# Shaping a nanobody against Spirosoma XisI

The target is the XisI protein from Spirosoma: MDTVSHYRQLIRHQLTEYASYSVGQPVRDDVVFDSDRDRYMLVSMGWDGLKHIVQPIIRIDIIDEKVWVQEDNTDRSVTDALVAAGIPKQAIVLGFHPEHLRQHTGYAVS

The starting binder is a 114-residue nanobody (VHH): QVQLVETGGGLVQPGGSLRLSCTASGFTFSIFGMTWYRQAPGKQRELVAVIRSYDNSTNYTDSVRGRFTISRDNTKNMVYLQMNSLKPEDTAVYYCNVLGSDSWGQGTQVTVSS

The predicted pose of the binder on its target:
């Protein structure tokens, strides 16, 4: 399995783990995967009382063989989970930071 | 190739206990979440329990919460399901699996009957 295919497997699996936290709850998290374009999302869906929830929680893209964490609205960093699963920090870009702030993070700038 | 072997099923009286084991091979076990599912005759397979790889946190379907406990041992590549206070409605074939996978092994039969 080549490196990018391995990243796809790990990304899909980690997002599936995040979705499993809400099993059996009225607002639950679902995954949306487009492997052809390398776009991976976790989206909250459901009803909180009279309030309809449709909210992106995590967005991860693969761009030029790097893993871009574009959104992470969780209290358990998906970036830390990806590193723990074996994706090196130099393969991860914190896309939720503007470029000039990324060089101070220990992750890839681009 | 992913291989999952379930053991520990059997016949037990209501109120009894069983511990199921699942031996996993063919993948890096420690970085994947694991599940137990069950399938009663004539019913769809249903999720029973989840244990996650990152923090070992767990979740259970409502009908077993408080009675069943999922656990894992990453050094032995094993997943367990401790089933206490068993009821006739727990009768099913039990399967372990990688979280999110739809590839199934043979399972282990649990029968709760007097």

Numbering runs sequentially along each chain, without an antibody scheme. The site centers on a helical stretch of the target that presents Q9, H13, T16, E17, S20 and Y21. At the outset, the binder's CDR1 lies against target Q9, H13 and E17, its CDR2 hydrogen-bonds to E17, S20 and Y21, and L99 of its CDR3 rests on T16, E17 and S20.

The structures and binding effects here all come from prediction, so they are plausible estimates and nothing has been measured. Every substitution is in the binder, and each trial is compared with the best design so far, the incumbent.

## 1. Positions 31 and 54

I31->T + Y54->G improves predicted binding. In CDR1, I31 only grazes the target, whereas threonine makes a backbone hydrogen bond to target H13. In CDR2, glycine gives up the tyrosine's contact with target D80, A81 and A84. Binder D55 and S57 lose their bonds to target Y21, but N59 now engages that residue and binder V50 meets target S20. Neither substitution can be credited alone, and both carry forward.

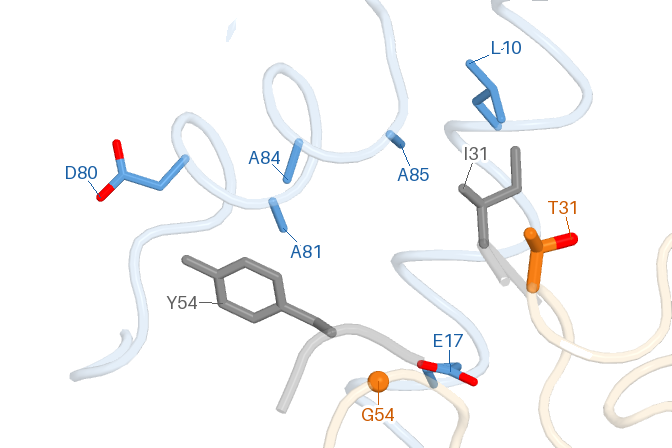
Y54->G + I31->T, with old side chains in gray, new ones in orange and target residues, including L10, E17, D80 and A84, in blue. In every panel, a dashed line is a polar contact in that particular model; only those that persist from model to model count as bonds in the text.

## 2. Positions 59 and 99

N59->F + L99->V ranks far worse, and no reliable pose emerges. N59, in CDR2, hydrogen-bonds to the backbone of target Y21 and V23, which a phenylalanine side chain cannot do. Valine also has less reach than leucine toward target T16, E17 and S20. Either loss could matter.

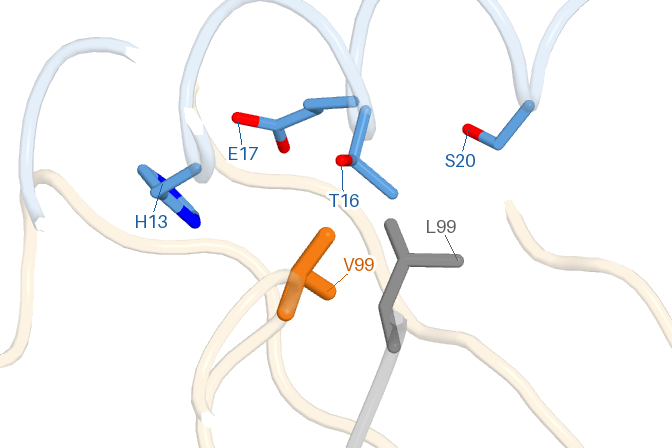
L99->V beside target H13, T16, E17 and S20.

## 3. Positions 53 and 57

With S53->R + S57->M, predicted binding falls sharply and the placement becomes uncertain. In CDR2, S53 hydrogen-bonds to target E17, while S57 just brushes target Y21. Arginine might seem a natural partner for glutamate, but there may be too little room for these long side chains.

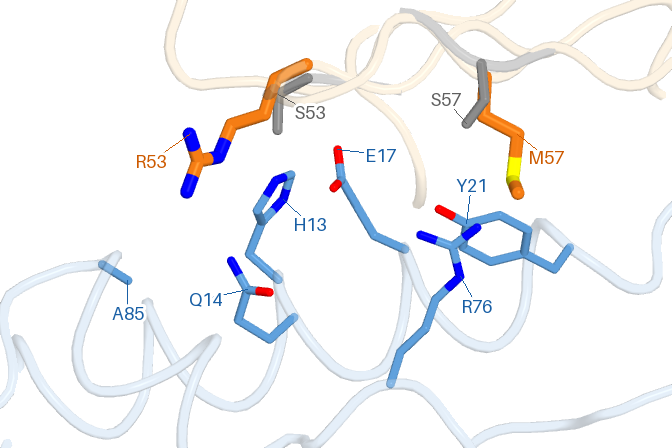
S53->R + S57->M overlaid on the earlier pose, near target H13, Q14, E17 and Y21.

## 4. Position 57

S57->R by itself greatly reduces predicted binding, leaving no dependable pose. The serine's faint contact with target Y21 hardly explains this. More likely, a large charged group is poorly accommodated at this edge of the interface.

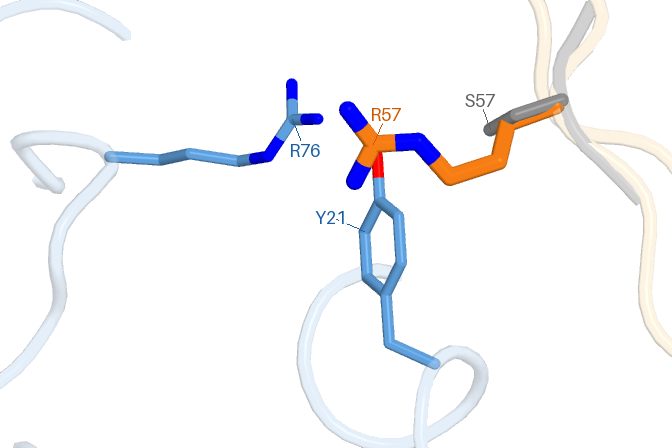
S57->R overlaid on the earlier pose, with target Y21 and R76.

## 5. Position 99

L99->F brings a large improvement in predicted binding. The ring keeps leucine's contacts with target T16, E17 and S20 and adds H13, probably because its broad face covers more of the helix. Binder G100 gains a backbone bond to target T16 and binder F32 regains contact with target Q9, although binder S53 loses its bonds to target E17. This design becomes the incumbent.

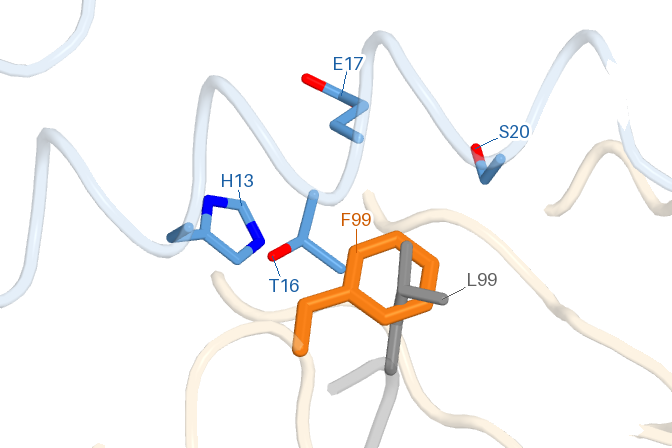
L99->F against target H13, T16, E17 and S20.

## 6. Positions 52 and 59

R52->L + N59->Y ranks far below the incumbent and yields no convincing complex. R52, in CDR2, lies along target E17 and Y21 and hydrogen-bonds to both the side chain and backbone of S20. Leucine cannot supply those bonds, and tyrosine is unlikely to reproduce N59's short links to the target backbone.

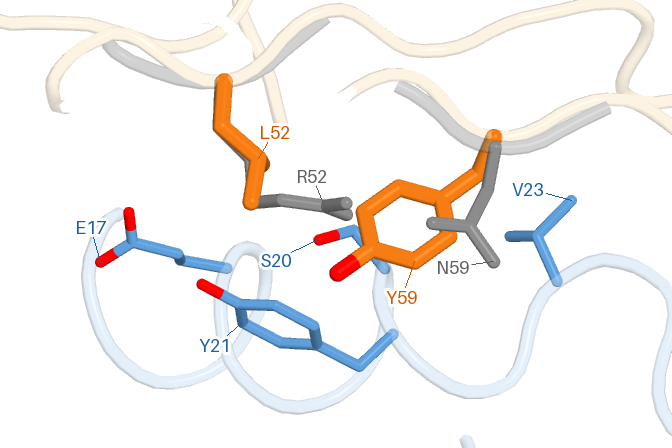
N59->Y + R52->L overlaid on the earlier pose, with target E17, S20, Y21 and V23.

## 7. Positions 50 and 99

Predicted binding is much reduced by V50->G + F99->N, and the pose is unresolved. Both V50, in CDR2, and F99 contact target S20. Deleting one side chain and making the other small and polar presumably strips away the nonpolar cover over this part of the helix.

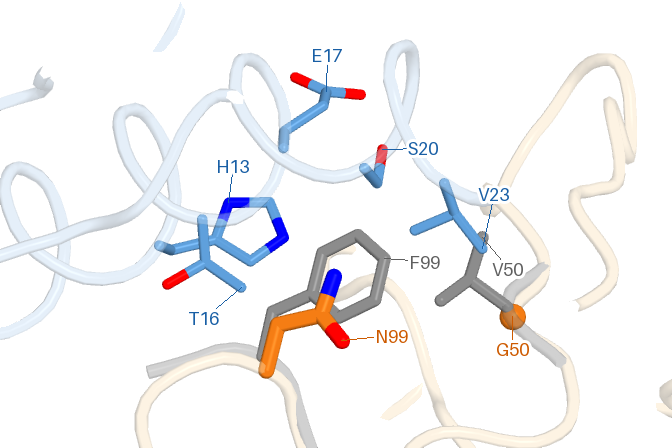
F99->N + V50->G overlaid on the earlier pose, with target H13, T16, E17, S20 and V23.

## 8. Positions 32 and 99

F32->H + F99->H leaves predicted binding essentially unchanged. At CDR1 position 32, histidine keeps target H13 but lets go of Q9. At 99 it retains packing only with target T16, but hydrogen-bonds to E17, and binder S53 recovers its own bonds to that glutamate. The polar gains may offset the lost packing. The incumbent stays.

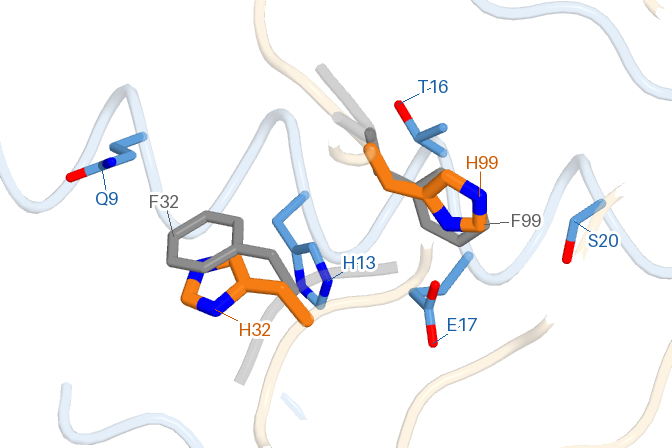
F99->H + F32->H with target Q9, H13, T16, E17 and S20.

## 9. Positions 52 and 99

R52->K + F99->I ranks much worse, with the binder's position left in doubt. Lysine preserves the charge but lacks the forked guanidinium suited to bonding target S20 in two places. Isoleucine is hydrophobic but offers no flat face to the target helix. Their effects cannot be separated here.

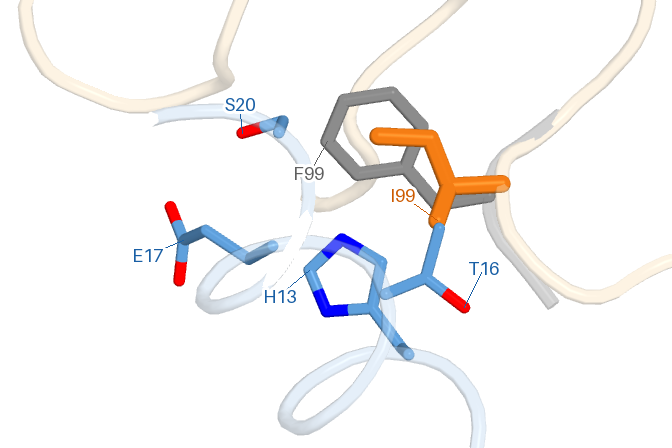
F99->I overlaid on the earlier pose, with target H13, T16, E17 and S20.

## 10. Positions 52 and 53

R52->M + S53->E cuts predicted binding heavily, and no trustworthy pose remains. Methionine has length but cannot donate arginine's hydrogen bonds to target S20. The pair also removes a positive charge and adds a negative one near target E17, which is probably unfavorable.

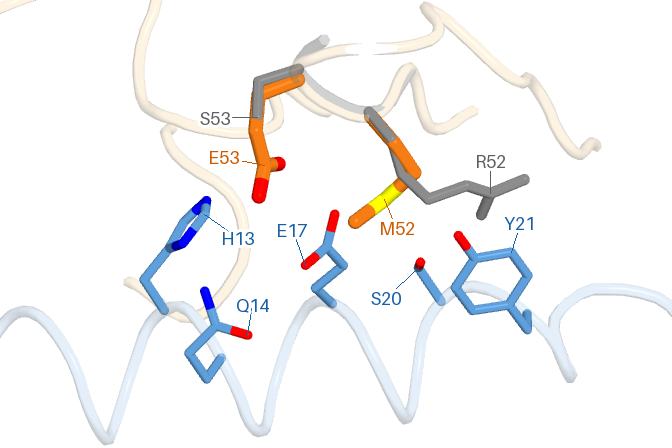
R52->M + S53->E overlaid on the earlier pose, near target H13, E17, S20 and Y21.

## 11. Positions 32 and 100

For F32->H + G100->Y, the ranking is far worse. H32 again touches target H13 without Q9. In CDR3, tyrosine reaches target R12 and F33, but glycine's backbone bond to target T16 is gone. Since H32 is tolerated in trial 8, suspicion falls on the tyrosine, though that trial has a different residue at 99.

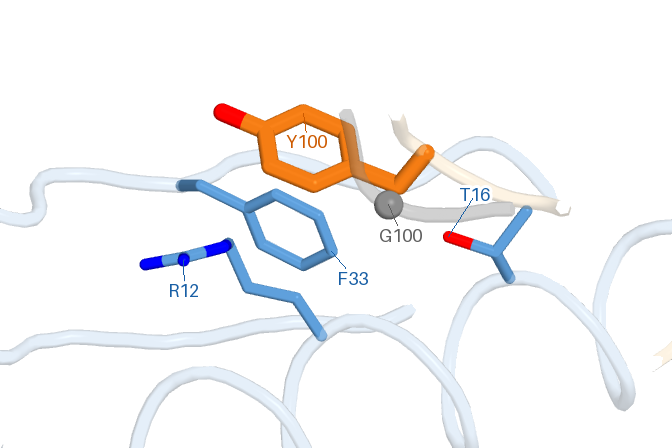
G100->Y with target R12, T16 and F33.

## 12. Positions 53 and 99

S53->D + F99->L strongly reduces predicted binding. Aspartate puts a negative charge close to target E17, and leucine covers target H13, T16 and E17 but misses S20. Binder R52 and G100 lose their bonds to the backbone of target S20 and to T16, respectively. Reversing trial 5 is already costly, so the share due to repulsion is unclear.

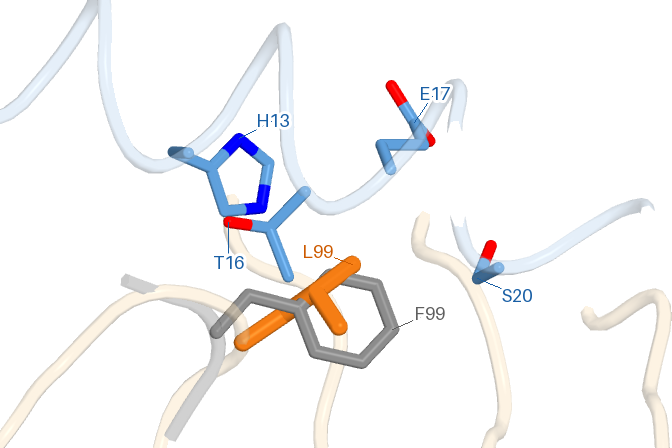
F99->L beside target H13, T16, E17 and S20.

## 13. Positions 53 and 98

S53->G + V98->S ranks better. S53 has only a glancing contact with target E17, and glycine has no persistent one. Neither valine nor serine at CDR3 position 98 steadily touches the target. The contacts do not explain the gain, which might come from how the loops settle. Both substitutions join the incumbent.

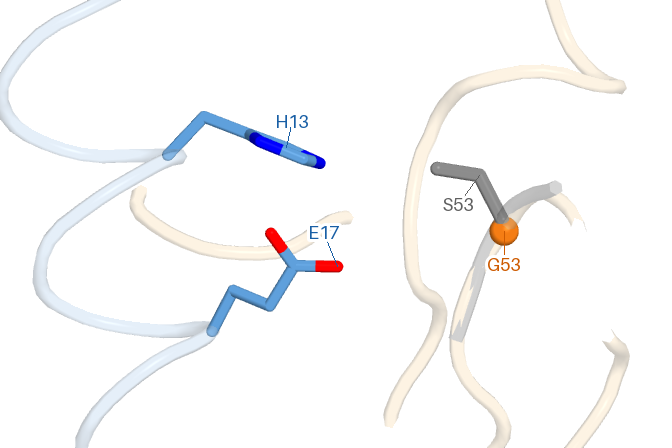
S53->G near target H13 and E17.

## 14. Positions 52 and 100

Predicted binding drops steeply with R52->Q + G100->N, and no clear pose is found. Glutamine can hydrogen-bond, but it is neutral and shorter than arginine, so it may not span target E17, S20 and Y21. Asparagine adds bulk where the incumbent's G100 backbone now bonds to both target R12 and T16.

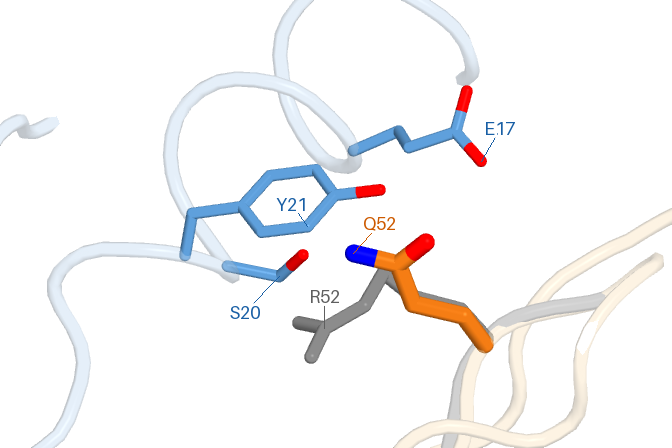
R52->Q overlaid on the earlier pose, with target E17, S20 and Y21.

## 15. Position 100

G100->N alone also ranks far worse. Asparagine keeps the backbone bond to target R12 and touches Q9, but loses the bond to T16. In CDR1, binder F32 parts from target Q9 and binder G33 loses its bond to target H13. As with tyrosine, a side chain here seems to hinder the backbone's close approach to the helix.

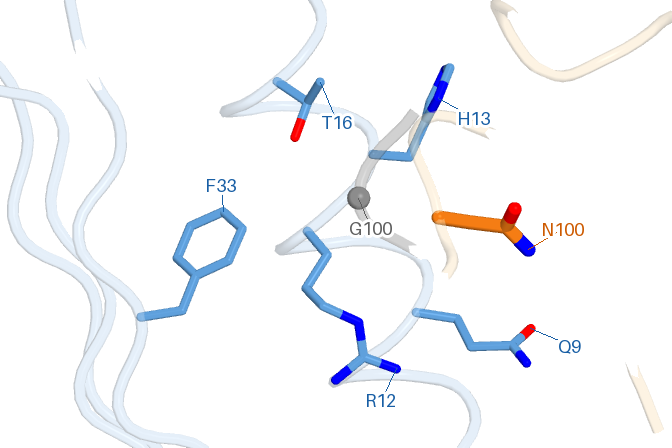
G100->N among target Q9, R12, H13, T16 and F33.

## 16. Positions 31 and 59

T31->I + N59->Q reduces predicted binding markedly. Isoleucine skims target H13 much as threonine does, and glutamine keeps the bonds to the backbone of target Y21 and V23. Binder V50 leaves target S20, while binder R52 shifts its packing from target E17 to S20. The longer amide may nudge CDR2, but these modest changes do not account well for so large a drop.

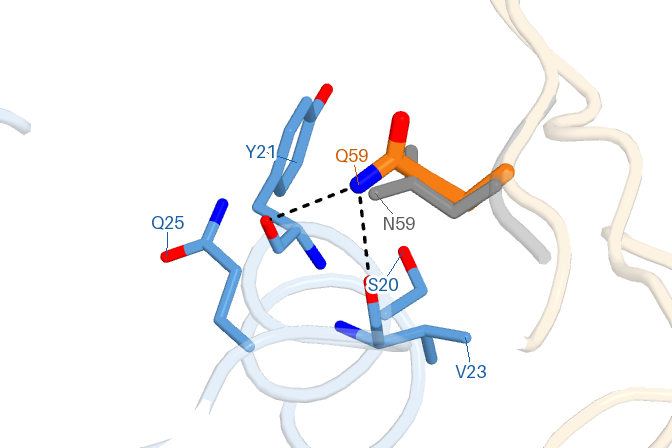
N59->Q with target S20, Y21, V23 and Q25.

## 17. Positions 99 and 100

F99->L + G100->K ranks well below the incumbent, a large loss with no settled pose. Leucine surrenders the ring's broad coverage of the helix. Lysine puts a long, positive side chain where glycine bonds to target R12 and T16, so crowding and repulsion from R12 are both plausible.

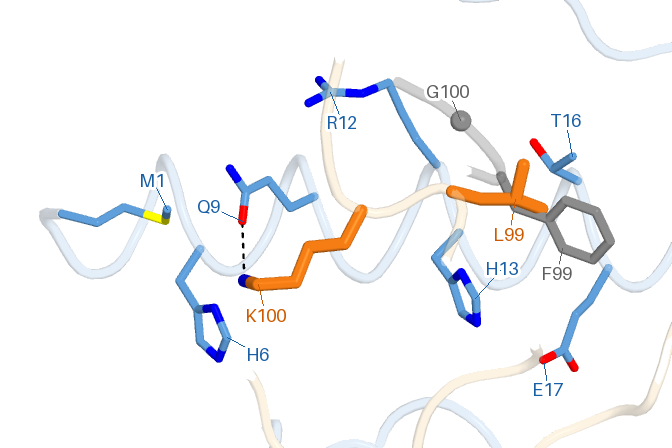
F99->L + G100->K with target Q9, R12, H13, T16 and E17.

## 18. Positions 50 and 52

Under V50->L + R52->G, predicted binding is greatly reduced and the complex is poorly defined. Glycine removes the side chain that contacts target E17 and Y21 and bonds to S20. Leucine enlarges the neighboring group that rests on target S20, but cannot replace those hydrogen bonds.

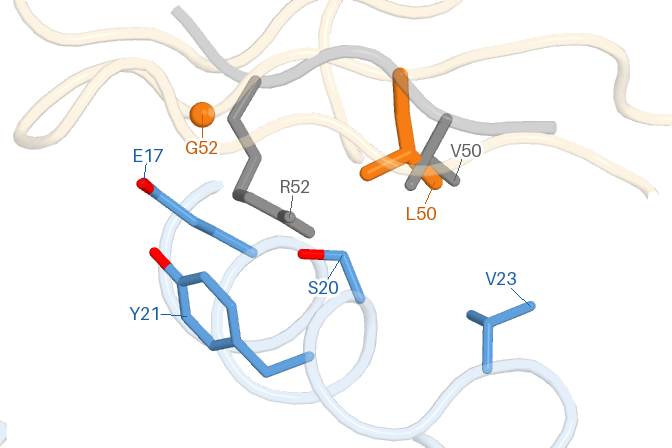
R52->G + V50->L overlaid on the earlier pose, with target E17, S20, Y21 and V23.

## What this target wants

The best design comes from trial 13 and carries I31->T + S53->G + Y54->G + V98->S + L99->F. It ranks far better than the start, and its interface is predicted with confidence.

Its sequence is: QVQLVETGGGLVQPGGSLRLSCTASGFTFSTFGMTWYRQAPGKQRELVAVIRGGDNSTNYTDSVRGRFTISRDNTKNMVYLQMNSLKPEDTAVYYCNSFGSDSWGQGTQVTVSS

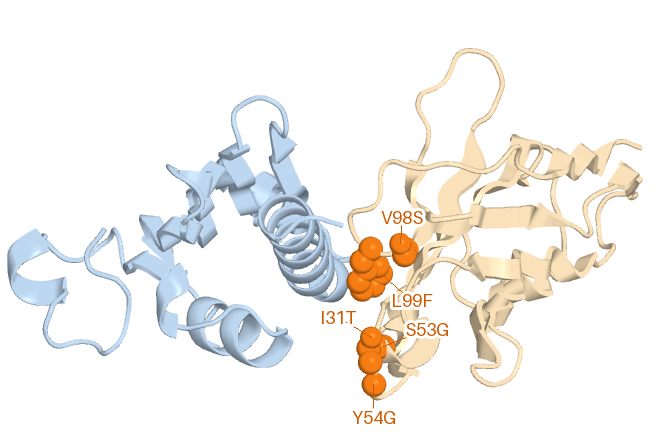
The final complex, with the target in pale blue, the binder in pale orange and the side chains that differ from the start as orange spheres.

The predictions favor a flat ring at binder position 99, over target H13, T16, E17 and S20. Phenylalanine gives the one improvement traceable to a single substitution, and histidine holds level when paired with H32. Next door they favor G100, whose backbone bonds to target R12 and T16. In CDR1, the ring of F32 covers target Q9 and H13, and the backbone of G33 bonds to H13.

In CDR2, the favored arrangement is R52 bonding to target S20, compact V50 beside it, and the short amide of N59 bonding to the backbone of target Y21 and V23. Every variant altering these positions ranks far worse, though each also carries a second substitution. From the framework, L47 touches target V23 and R65 bonds to the backbone of target G24, but neither is tested.

Glycines at binder 53 and 54, with T31 and S98, belong to the favored pairs. The predictions argue against arginine at 57 and a side chain at 100 and, less directly, against smaller aliphatic groups at 99 or an acid at 53, near target E17.